# Shaping a minibinder against a MoaF-like protein

The target was a MoaF-like domain-containing protein from Bacteroidota: MKRMKKIGTLLILSGLFASCGNNQQQEKCTTTETADAKDYALIGKKGISTFPDMKAEISYASDSTMHWKTTNSKGEITEGDEKFSYEKLTDHLHFLNWVEENGYVISVVINTKDKKVNAFVTYADEKARGKRGSIAREGKFEFIK

The starting minibinder was: GPSLMAVAMSLLRRRMVESGVRPFISKDGKDSPPQRRFVDRALEVLQEELAKAKDPEERKELQELIKIFKAVQKNPKAGKYLRKLMYGQ

The predicted pose of the binder on its target:
């Protein structure tokens, strides 16, 4: 932009990026990665999601694999590995979906900045609409070590 | 098609989801710690629901499902039917 301002090349380079005299500002002007993208990234990290009747500690080992461990209100632990589909909606919003062998279908949105998780779980239920029972839950999310 | 014990199964599955306990019945009918934990917890839940149930048909379904889980608790080989039922097959 500064060079364009000086040379009047605006007609040729419509919609151009700023190219600052400080080349570090050019890196700041790019859309490749921000501090929020790193600080609030989910993949490669471990988190705990807390719901009224249980908590889930999950290692997000890759953008398609996780190890989950749930603890119920009685302290009973179950755990497993799952493959999931992952979409980063924003730097802070993470959308995860998967189907378990036991017939659960699970959709989760994690807000890593506001520390919230919304989960929608469906299961076989002959008496429900579309023969699928469902439970929607909101919980708290924290990164852990 | 119609499902046996549809009300009892609905109650159980809801309680399992709420508590984060995954259904687990082994394919080969062998006794295993995950299956034992699931069966024990499922029985606990079903007995709690039976204690609250007022509707006679619901009570009958809960009692029948409890019998099935008790049978698997005693003999894991009985688990093939329960696995199909729990996994929606």
């Amino acid at each position: 932009m500064k060079r364009m301002k000086k040379i009047g090349t605006l007609l040729i380079l419509s919609g151009l990026f700023a190219s600052c005299g400080n080349n570090q500002q050019q890196e700041k002007c790019t859309t490749t990665e921000t501090a929020d993208a790193k600080d609030y990234a989910l993949i490669g990290k471990k988190g705990i999601s807390t719901f009224p009747d249980m908590k889930a500690e999950i290692s997000y080992a890759s953008d398609s694999t996780m190890h989950w461990k749930t603890t119920n209100s009685k302290g009973e632990i179950t755990e497993g590995d799952e493959k999931f589909s992952y979409e980063k909606l924003t730097d802070h919003l993470h959308f995860l979906n998967w189907v378990e062998e036991n017939g659960y279908v699970i959709s989760v949105v994690i807000n890593t900045k506001d520390k919230k998780v919304n989960a929608f779980v469906t299961y076989a239920d002959e008496k429900a609409r579309g023969k699928r029972g469902s439970i929607a839950r909101e919980g708290k999310f924290e990164f852990i070590k | 098609g119609p499902s046996l014990m549809a009300v009892a199964m609905s109650l159980l599955r809801r309680r399992m989801v709420e508590s984060g306990v995954r259904p687990f019945i082994s394919k080969d009918g062998k006794d295993s710690p995950p299956q034992r934990r699931f069966v024990d917890r499922a029985l606990e839940v079903l007995q709690e629901e039976l204690a609250k149930a007022k509707d006679p048909e619901e009570r009958k379904e809960l009692q029948e499902l409890i019998k099935i889980f008790k049978a698997v608790q005693k003999n894991p080989k009985a688990g093939k039917y329960l696995r199909k039922l729990m996994y929606g097959q």

Every structure and binding effect described here was predicted by computation, not measured.

## The loop after helix 1 and its neighbors

Trial 1 changed the binder's G to E at position 1 and R to E at position 22, and was predicted to bind far more weakly than the starting design. R22 had rested against target W68 and Y104 and formed a salt bridge with E100. The variant could not be placed reliably, but a glutamate facing E100 would plausibly be repelled.

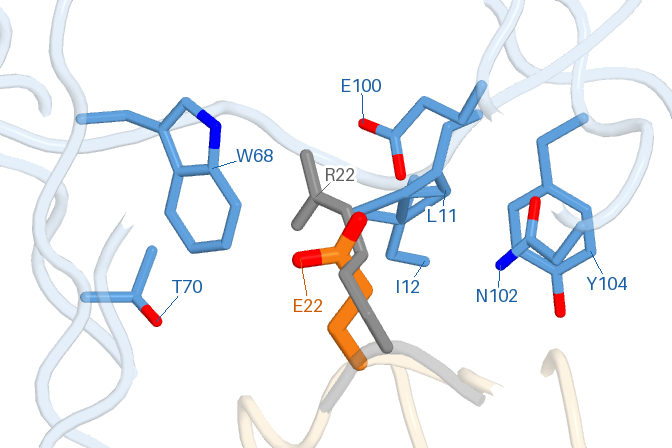
R to E at position 22 near target W68, E100 and Y104, with the old side chain gray, the new orange and the target blue. In every panel, a dashed line is a polar contact in that particular model; the description keeps to bonds found in a majority of the models.

Trial 2, V to T at position 21 and R to Q at position 37, was predicted to strengthen binding greatly. T21 made a backbone hydrogen bond to target Y104, while Q37 only grazed I77 and T78. Either mutation could have been responsible. This design became the reference, the running best on which further mutations were made.

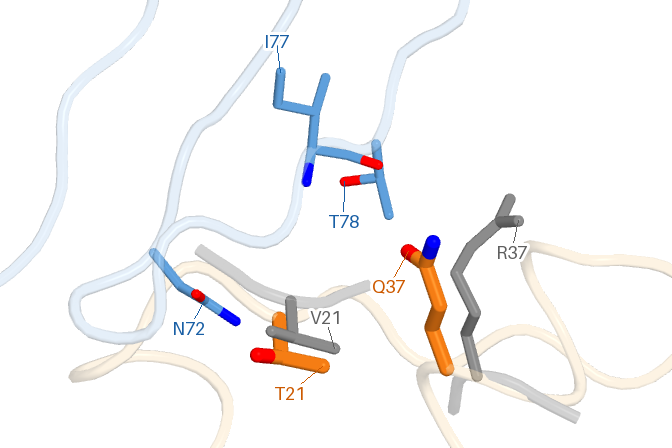
V to T at position 21 and R to Q at position 37, near target N72, I77 and T78.

In trial 3, P to G at position 23 and R to Q at position 41 were predicted to weaken binding. Glycine lost proline's packing against target N102 and Y104 and may have loosened the loop. Q41 still touched target E76, but without arginine's salt bridge.

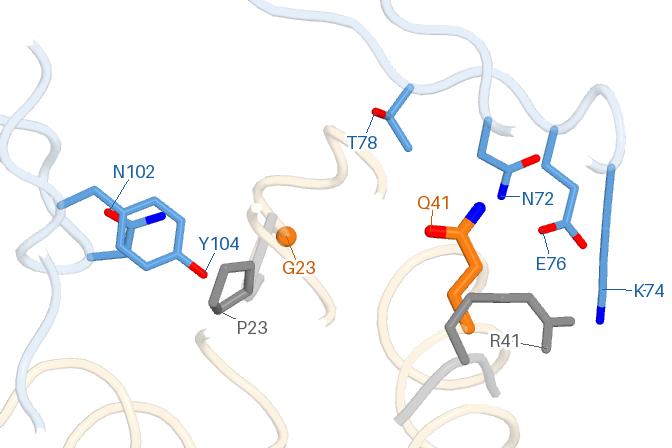
P to G at position 23 and R to Q at position 41, near target E76, N102 and Y104.

Trial 4 paired R to K at position 22 with R to H at position 83, and was predicted to destabilize the complex severely. Lysine preserved the contacts with target W68 and E100. Target E101, however, lost both its salt bridge to R83 and its packing with binder Y87, a possible source of the penalty.

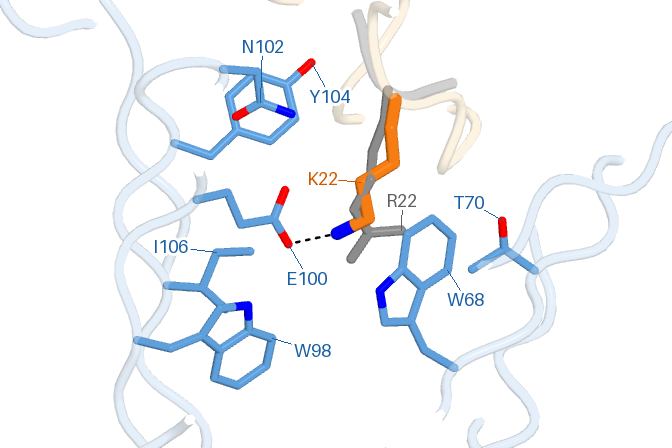
R to K at position 22, near target W68 and E100.

## Helix 1 and the target's hydrophobic strands

Trial 5, R to F at position 13 and E to G at position 44, was predicted to bind much more weakly. F13 stayed against target Y123 but could not replace arginine's hydrogen bond to the A124 backbone. G44 gave up a salt bridge with target K74.

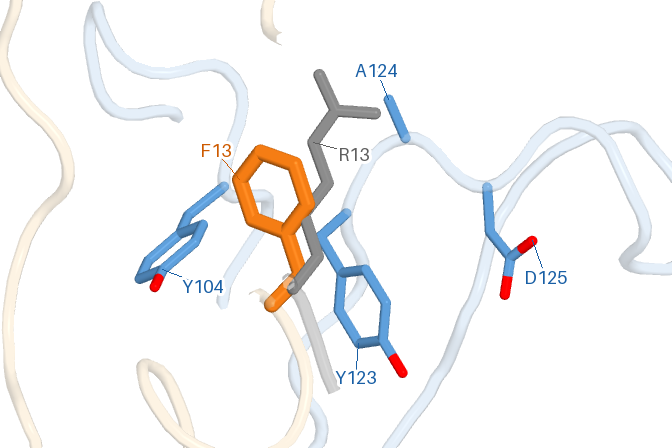
R to F at position 13, near target Y123 and A124.

With S to W at position 10 and S to N at position 19, trial 6 was predicted to weaken binding sharply. W10 traded serine's hydrogen bond to target D125 for packing along A124 to E126, and N19 formed a backbone hydrogen bond with target S73. The added contacts apparently did not compensate.

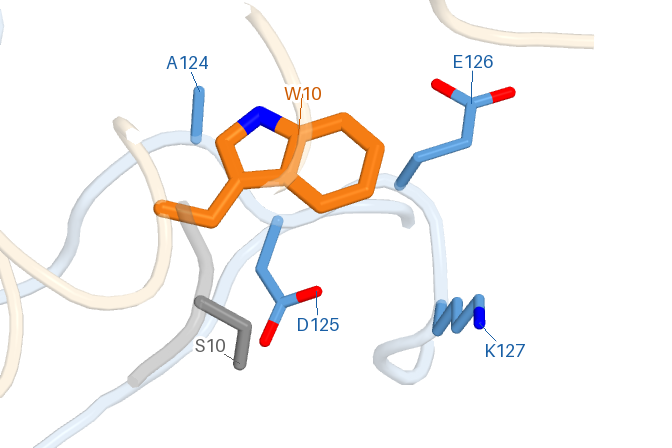
S to W at position 10, near target A124, D125 and E126.

Trial 7 introduced S to Y at position 10 and E to L at position 44, and was predicted to destabilize the complex greatly. No dependable binding pose emerged, so the new contacts were unknown. The replaced side chains had supplied polar links to target D125 and K74.

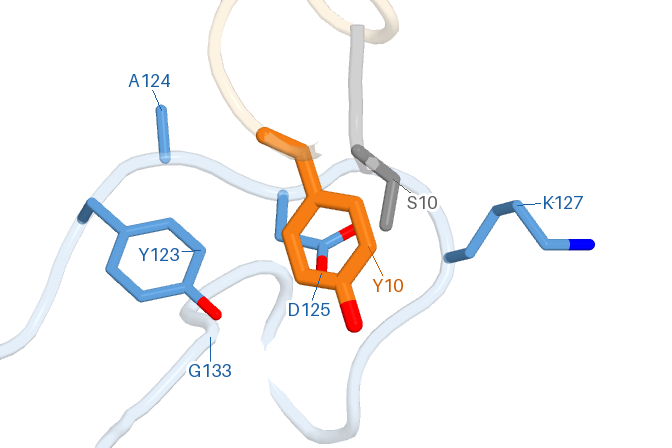
S to Y at position 10, overlaid on the earlier pose near target Y123 and D125.

Trial 8, R to K at position 15 and E to F at position 18, was predicted to bind more tightly and became the reference. Position 15 had no lasting target contact before or after. Where E18 had contacted target I135 and R137, F18 also reached F51, M54, A119 and V121. Covering this nonpolar patch with a ring was the likelier explanation, though it was not tested alone.

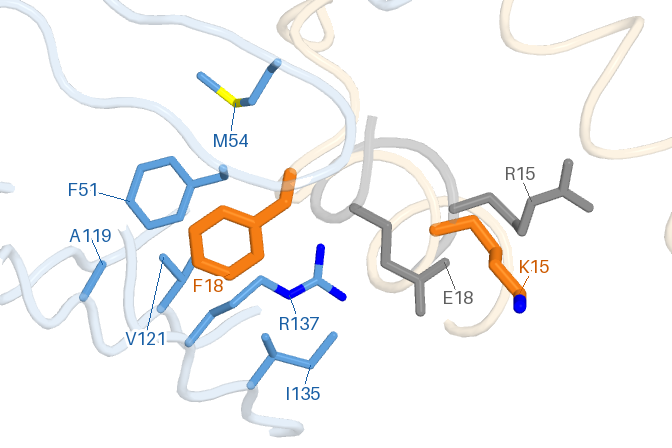
R to K at position 15 and E to F at position 18, with target F51, M54, V121 and I135.

In trial 9, M to Y at position 16 and E to S at position 44 were predicted to weaken binding greatly. Tyrosine, like methionine, merely brushed target Y104. Meanwhile, S44 lost the salt bridge to target K74, and binder R13 let go of target A124.

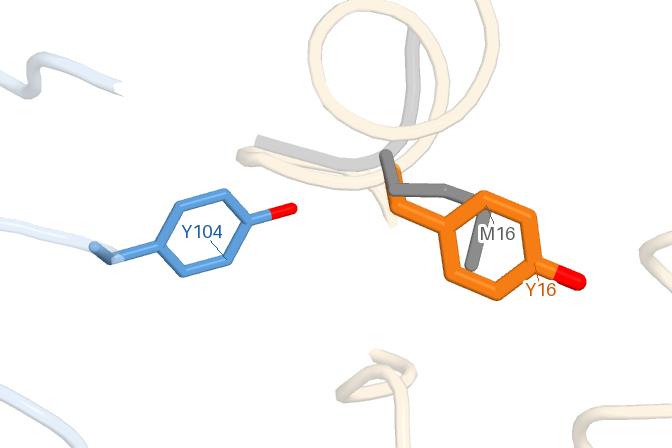
M to Y at position 16, near target Y104.

Trial 10 combined S to Q at position 10 with Y to H at position 87, and was predicted to bind more weakly. Q10 gained a hydrogen bond to the target's E126 backbone, but binder R13 lost its hold on A124. H87 also lacked tyrosine's packing against target E101 and N102.

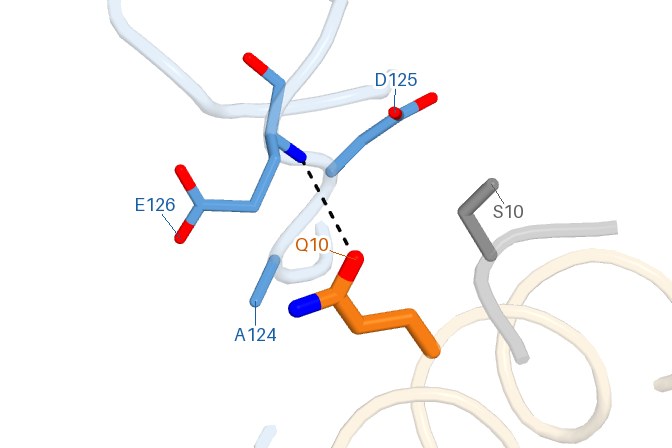
S to Q at position 10, near target A124, D125 and E126.

Trial 11, V to R at position 17 and Y to I at position 87, was predicted to destabilize the complex heavily. V17 had nestled among target Y104, V121, Y123 and I135. Arginine formed a salt bridge with E100 but lost Y123 and I135, suggesting that the site preferred a compact nonpolar group. I87 scarcely reached target E101 and N102.

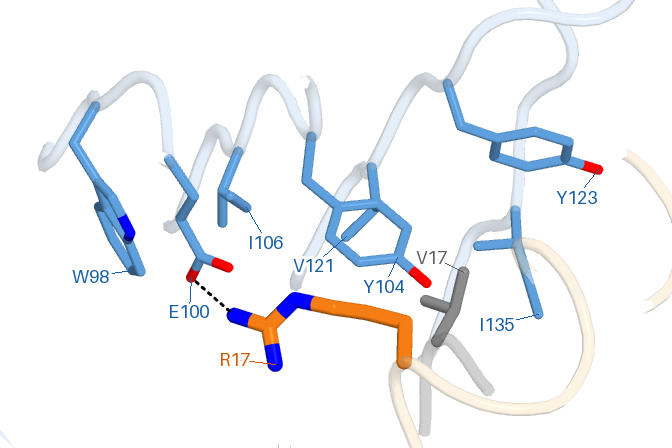
V to R at position 17, near target E100, Y104 and V121.

For trial 12, R to N at position 13 and F to Y at position 18 were predicted to weaken binding substantially. N13 kept the hydrogen bond to target A124 but lost the backbone bond to Y104. Y18 retained only target I135 and R137, perhaps because its hydroxyl was costly to bury in the nonpolar patch.

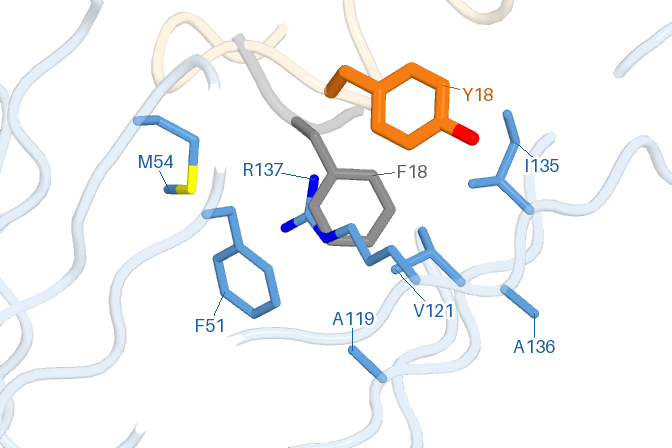
F to Y at position 18, near target F51, I135 and R137.

## Helix 2 and the polar contacts around the loop

Trial 13 changed V to A at position 7 and Q to I at position 37, and was predicted to stabilize the complex. Both mutations entered the reference. A7 shed a marginal contact with target K127, while I37 settled against E76 and T78, and binder R41 regained a salt bridge with E76. Isoleucine may have seated helix 2 more snugly on that strand.

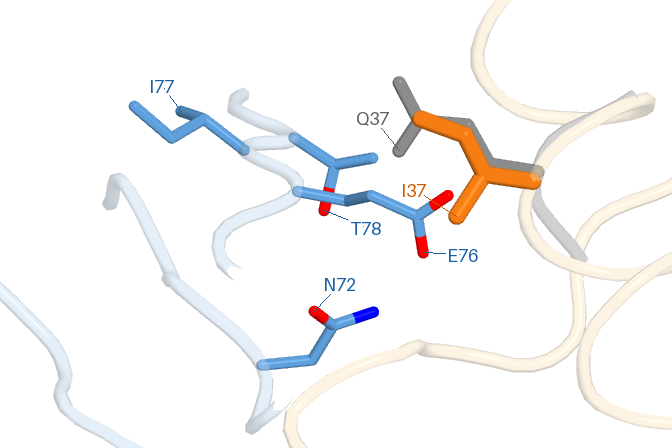
Q to I at position 37, near target E76 and T78.

Trial 14, R to S at position 22 and P to E at position 23, was predicted to bind far more weakly. Its pose was uncertain. Removing the positive partner of target E100 while adding a negative charge nearby probably suited this acidic region poorly.

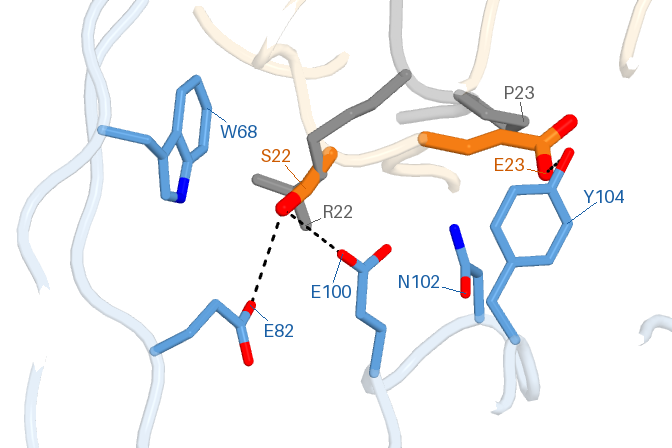
R to S at position 22 and P to E at position 23, near target W68, E100 and N102.

In trial 15, P to K at position 23 and Y to F at position 87 were predicted to weaken binding. K23 left proline's partners, target N102 and Y104, for W68 and E100, seemingly displacing binder R22 from W68. F87 held on to target N102 but not E101.

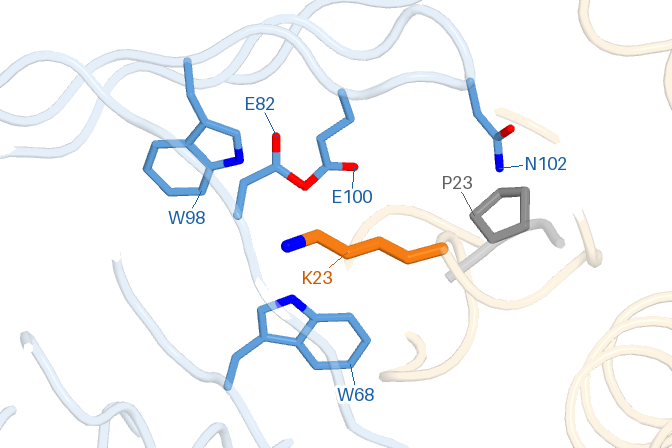
P to K at position 23 near target W68 and E100, with the old binder overlaid on the new pose.

Trial 16 brought S to L at position 10 and R to Q at position 14, and was predicted to destabilize the complex greatly. Leucine could not hydrogen-bond to target D125 as serine had. Q14 still leaned on target Y123, but lost arginine's hydrogen bonds to Y123 and the S134 backbone, along with its contact with I135.

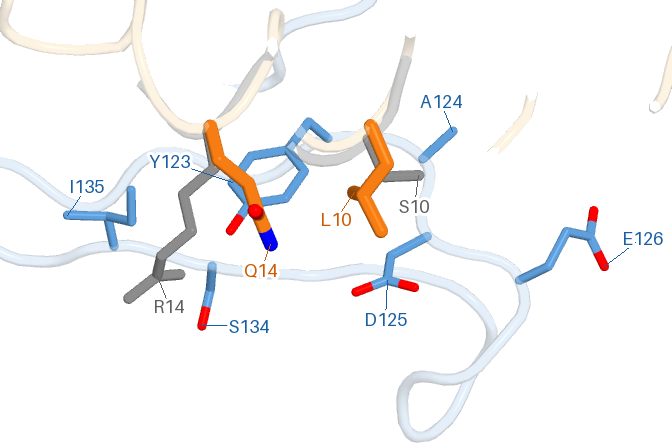
S to L at position 10 and R to Q at position 14, near target Y123, D125 and S134.

Trial 17, I to R at position 37 and M to L at position 86, was predicted to bind more weakly. R37 gained a hydrogen bond to the target's I77 backbone but lost the packing against T78, which may have mattered more. Position 86 hardly met target N102 with either side chain.

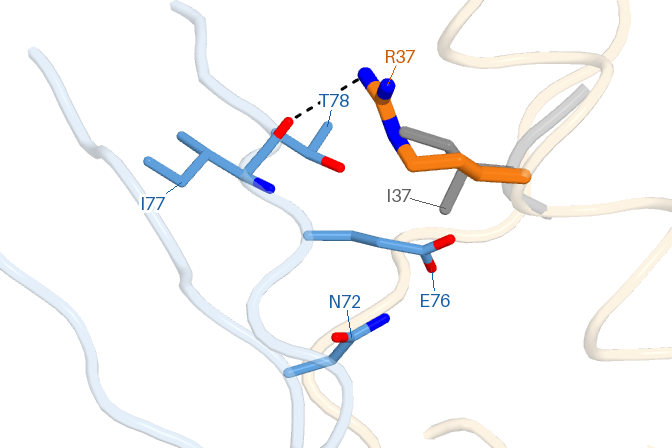
I to R at position 37, near target E76, I77 and T78.

With S to E at position 19 and I to T at position 37, trial 18 was predicted to weaken binding sharply. The smaller threonine lost isoleucine's fit against target E76 and T78. E19 kept serine's glancing contacts but brought a possibly unfavorable charge near target D53.

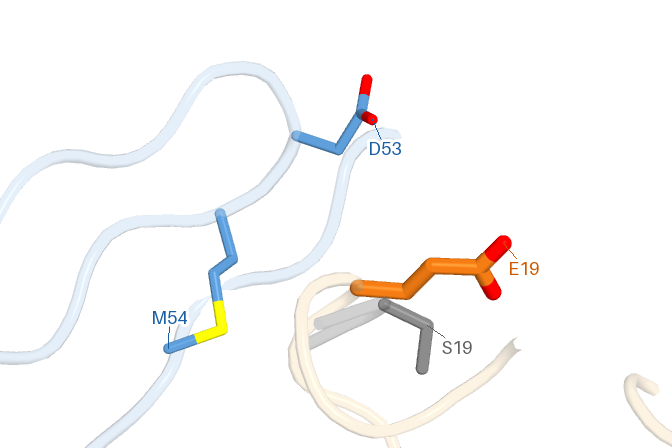
S to E at position 19, near target D53 and M54.

Trial 19, R to M at position 22 and E to K at position 44, was predicted to bind much more weakly. M22 lay against target E100 and Y104 without a charge to pair, and K44 lost contact with target K74. Both salt bridges disappeared, and the binder shifted position.

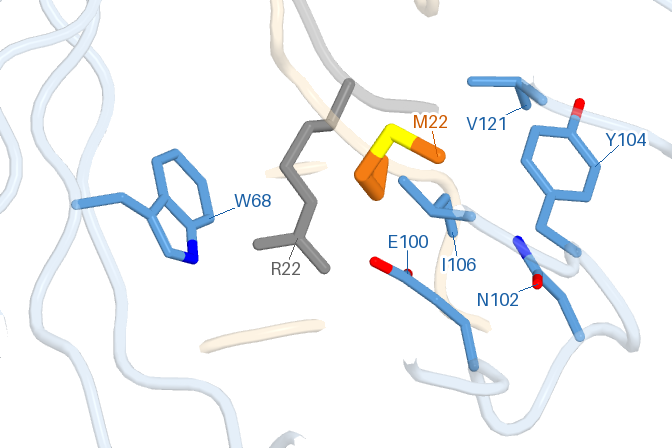
R to M at position 22, near target W68, E100 and Y104.

## The whole interface

The best design came from trial 13 and was predicted to bind far more tightly than the start. It carried A7, K15, F18, T21 and I37: GPSLMAAAMSLLRRKMVFSGTRPFISKDGKDSPPQRIFVDRALEVLQEELAKAKDPEERKELQELIKIFKAVQKNPKAGKYLRKLMYGQ

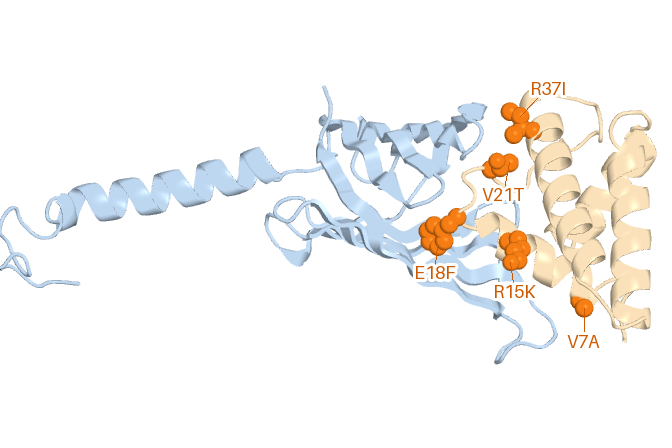
The final complex, with the target pale blue, the binder pale orange and the changed side chains as orange spheres.

Because mutations came in pairs, the preferences at single positions remained inferences. The predictions favored a nonpolar center, with a compact valine at binder position 17 and phenylalanine at 18 over the patch around target V121 and I135. They also favored isoleucine at 37 against target E76 and T78, threonine at 21 and proline at 23 in the loop, and tyrosine at 87 against target E101 and N102.

Around that center, they favored matched charges: binder R22, R41, E44 and R83 opposite target E100, E76, K74 and E101, respectively. On helix 1, a small serine at 10 and arginines at 13 and 14 supplied hydrogen bonds to the target's Y123 to D125 stretch. The predictions argued against bulk at binder position 10, charge at 17, a hydroxyl on the ring at 18, and replacing R22 or E44.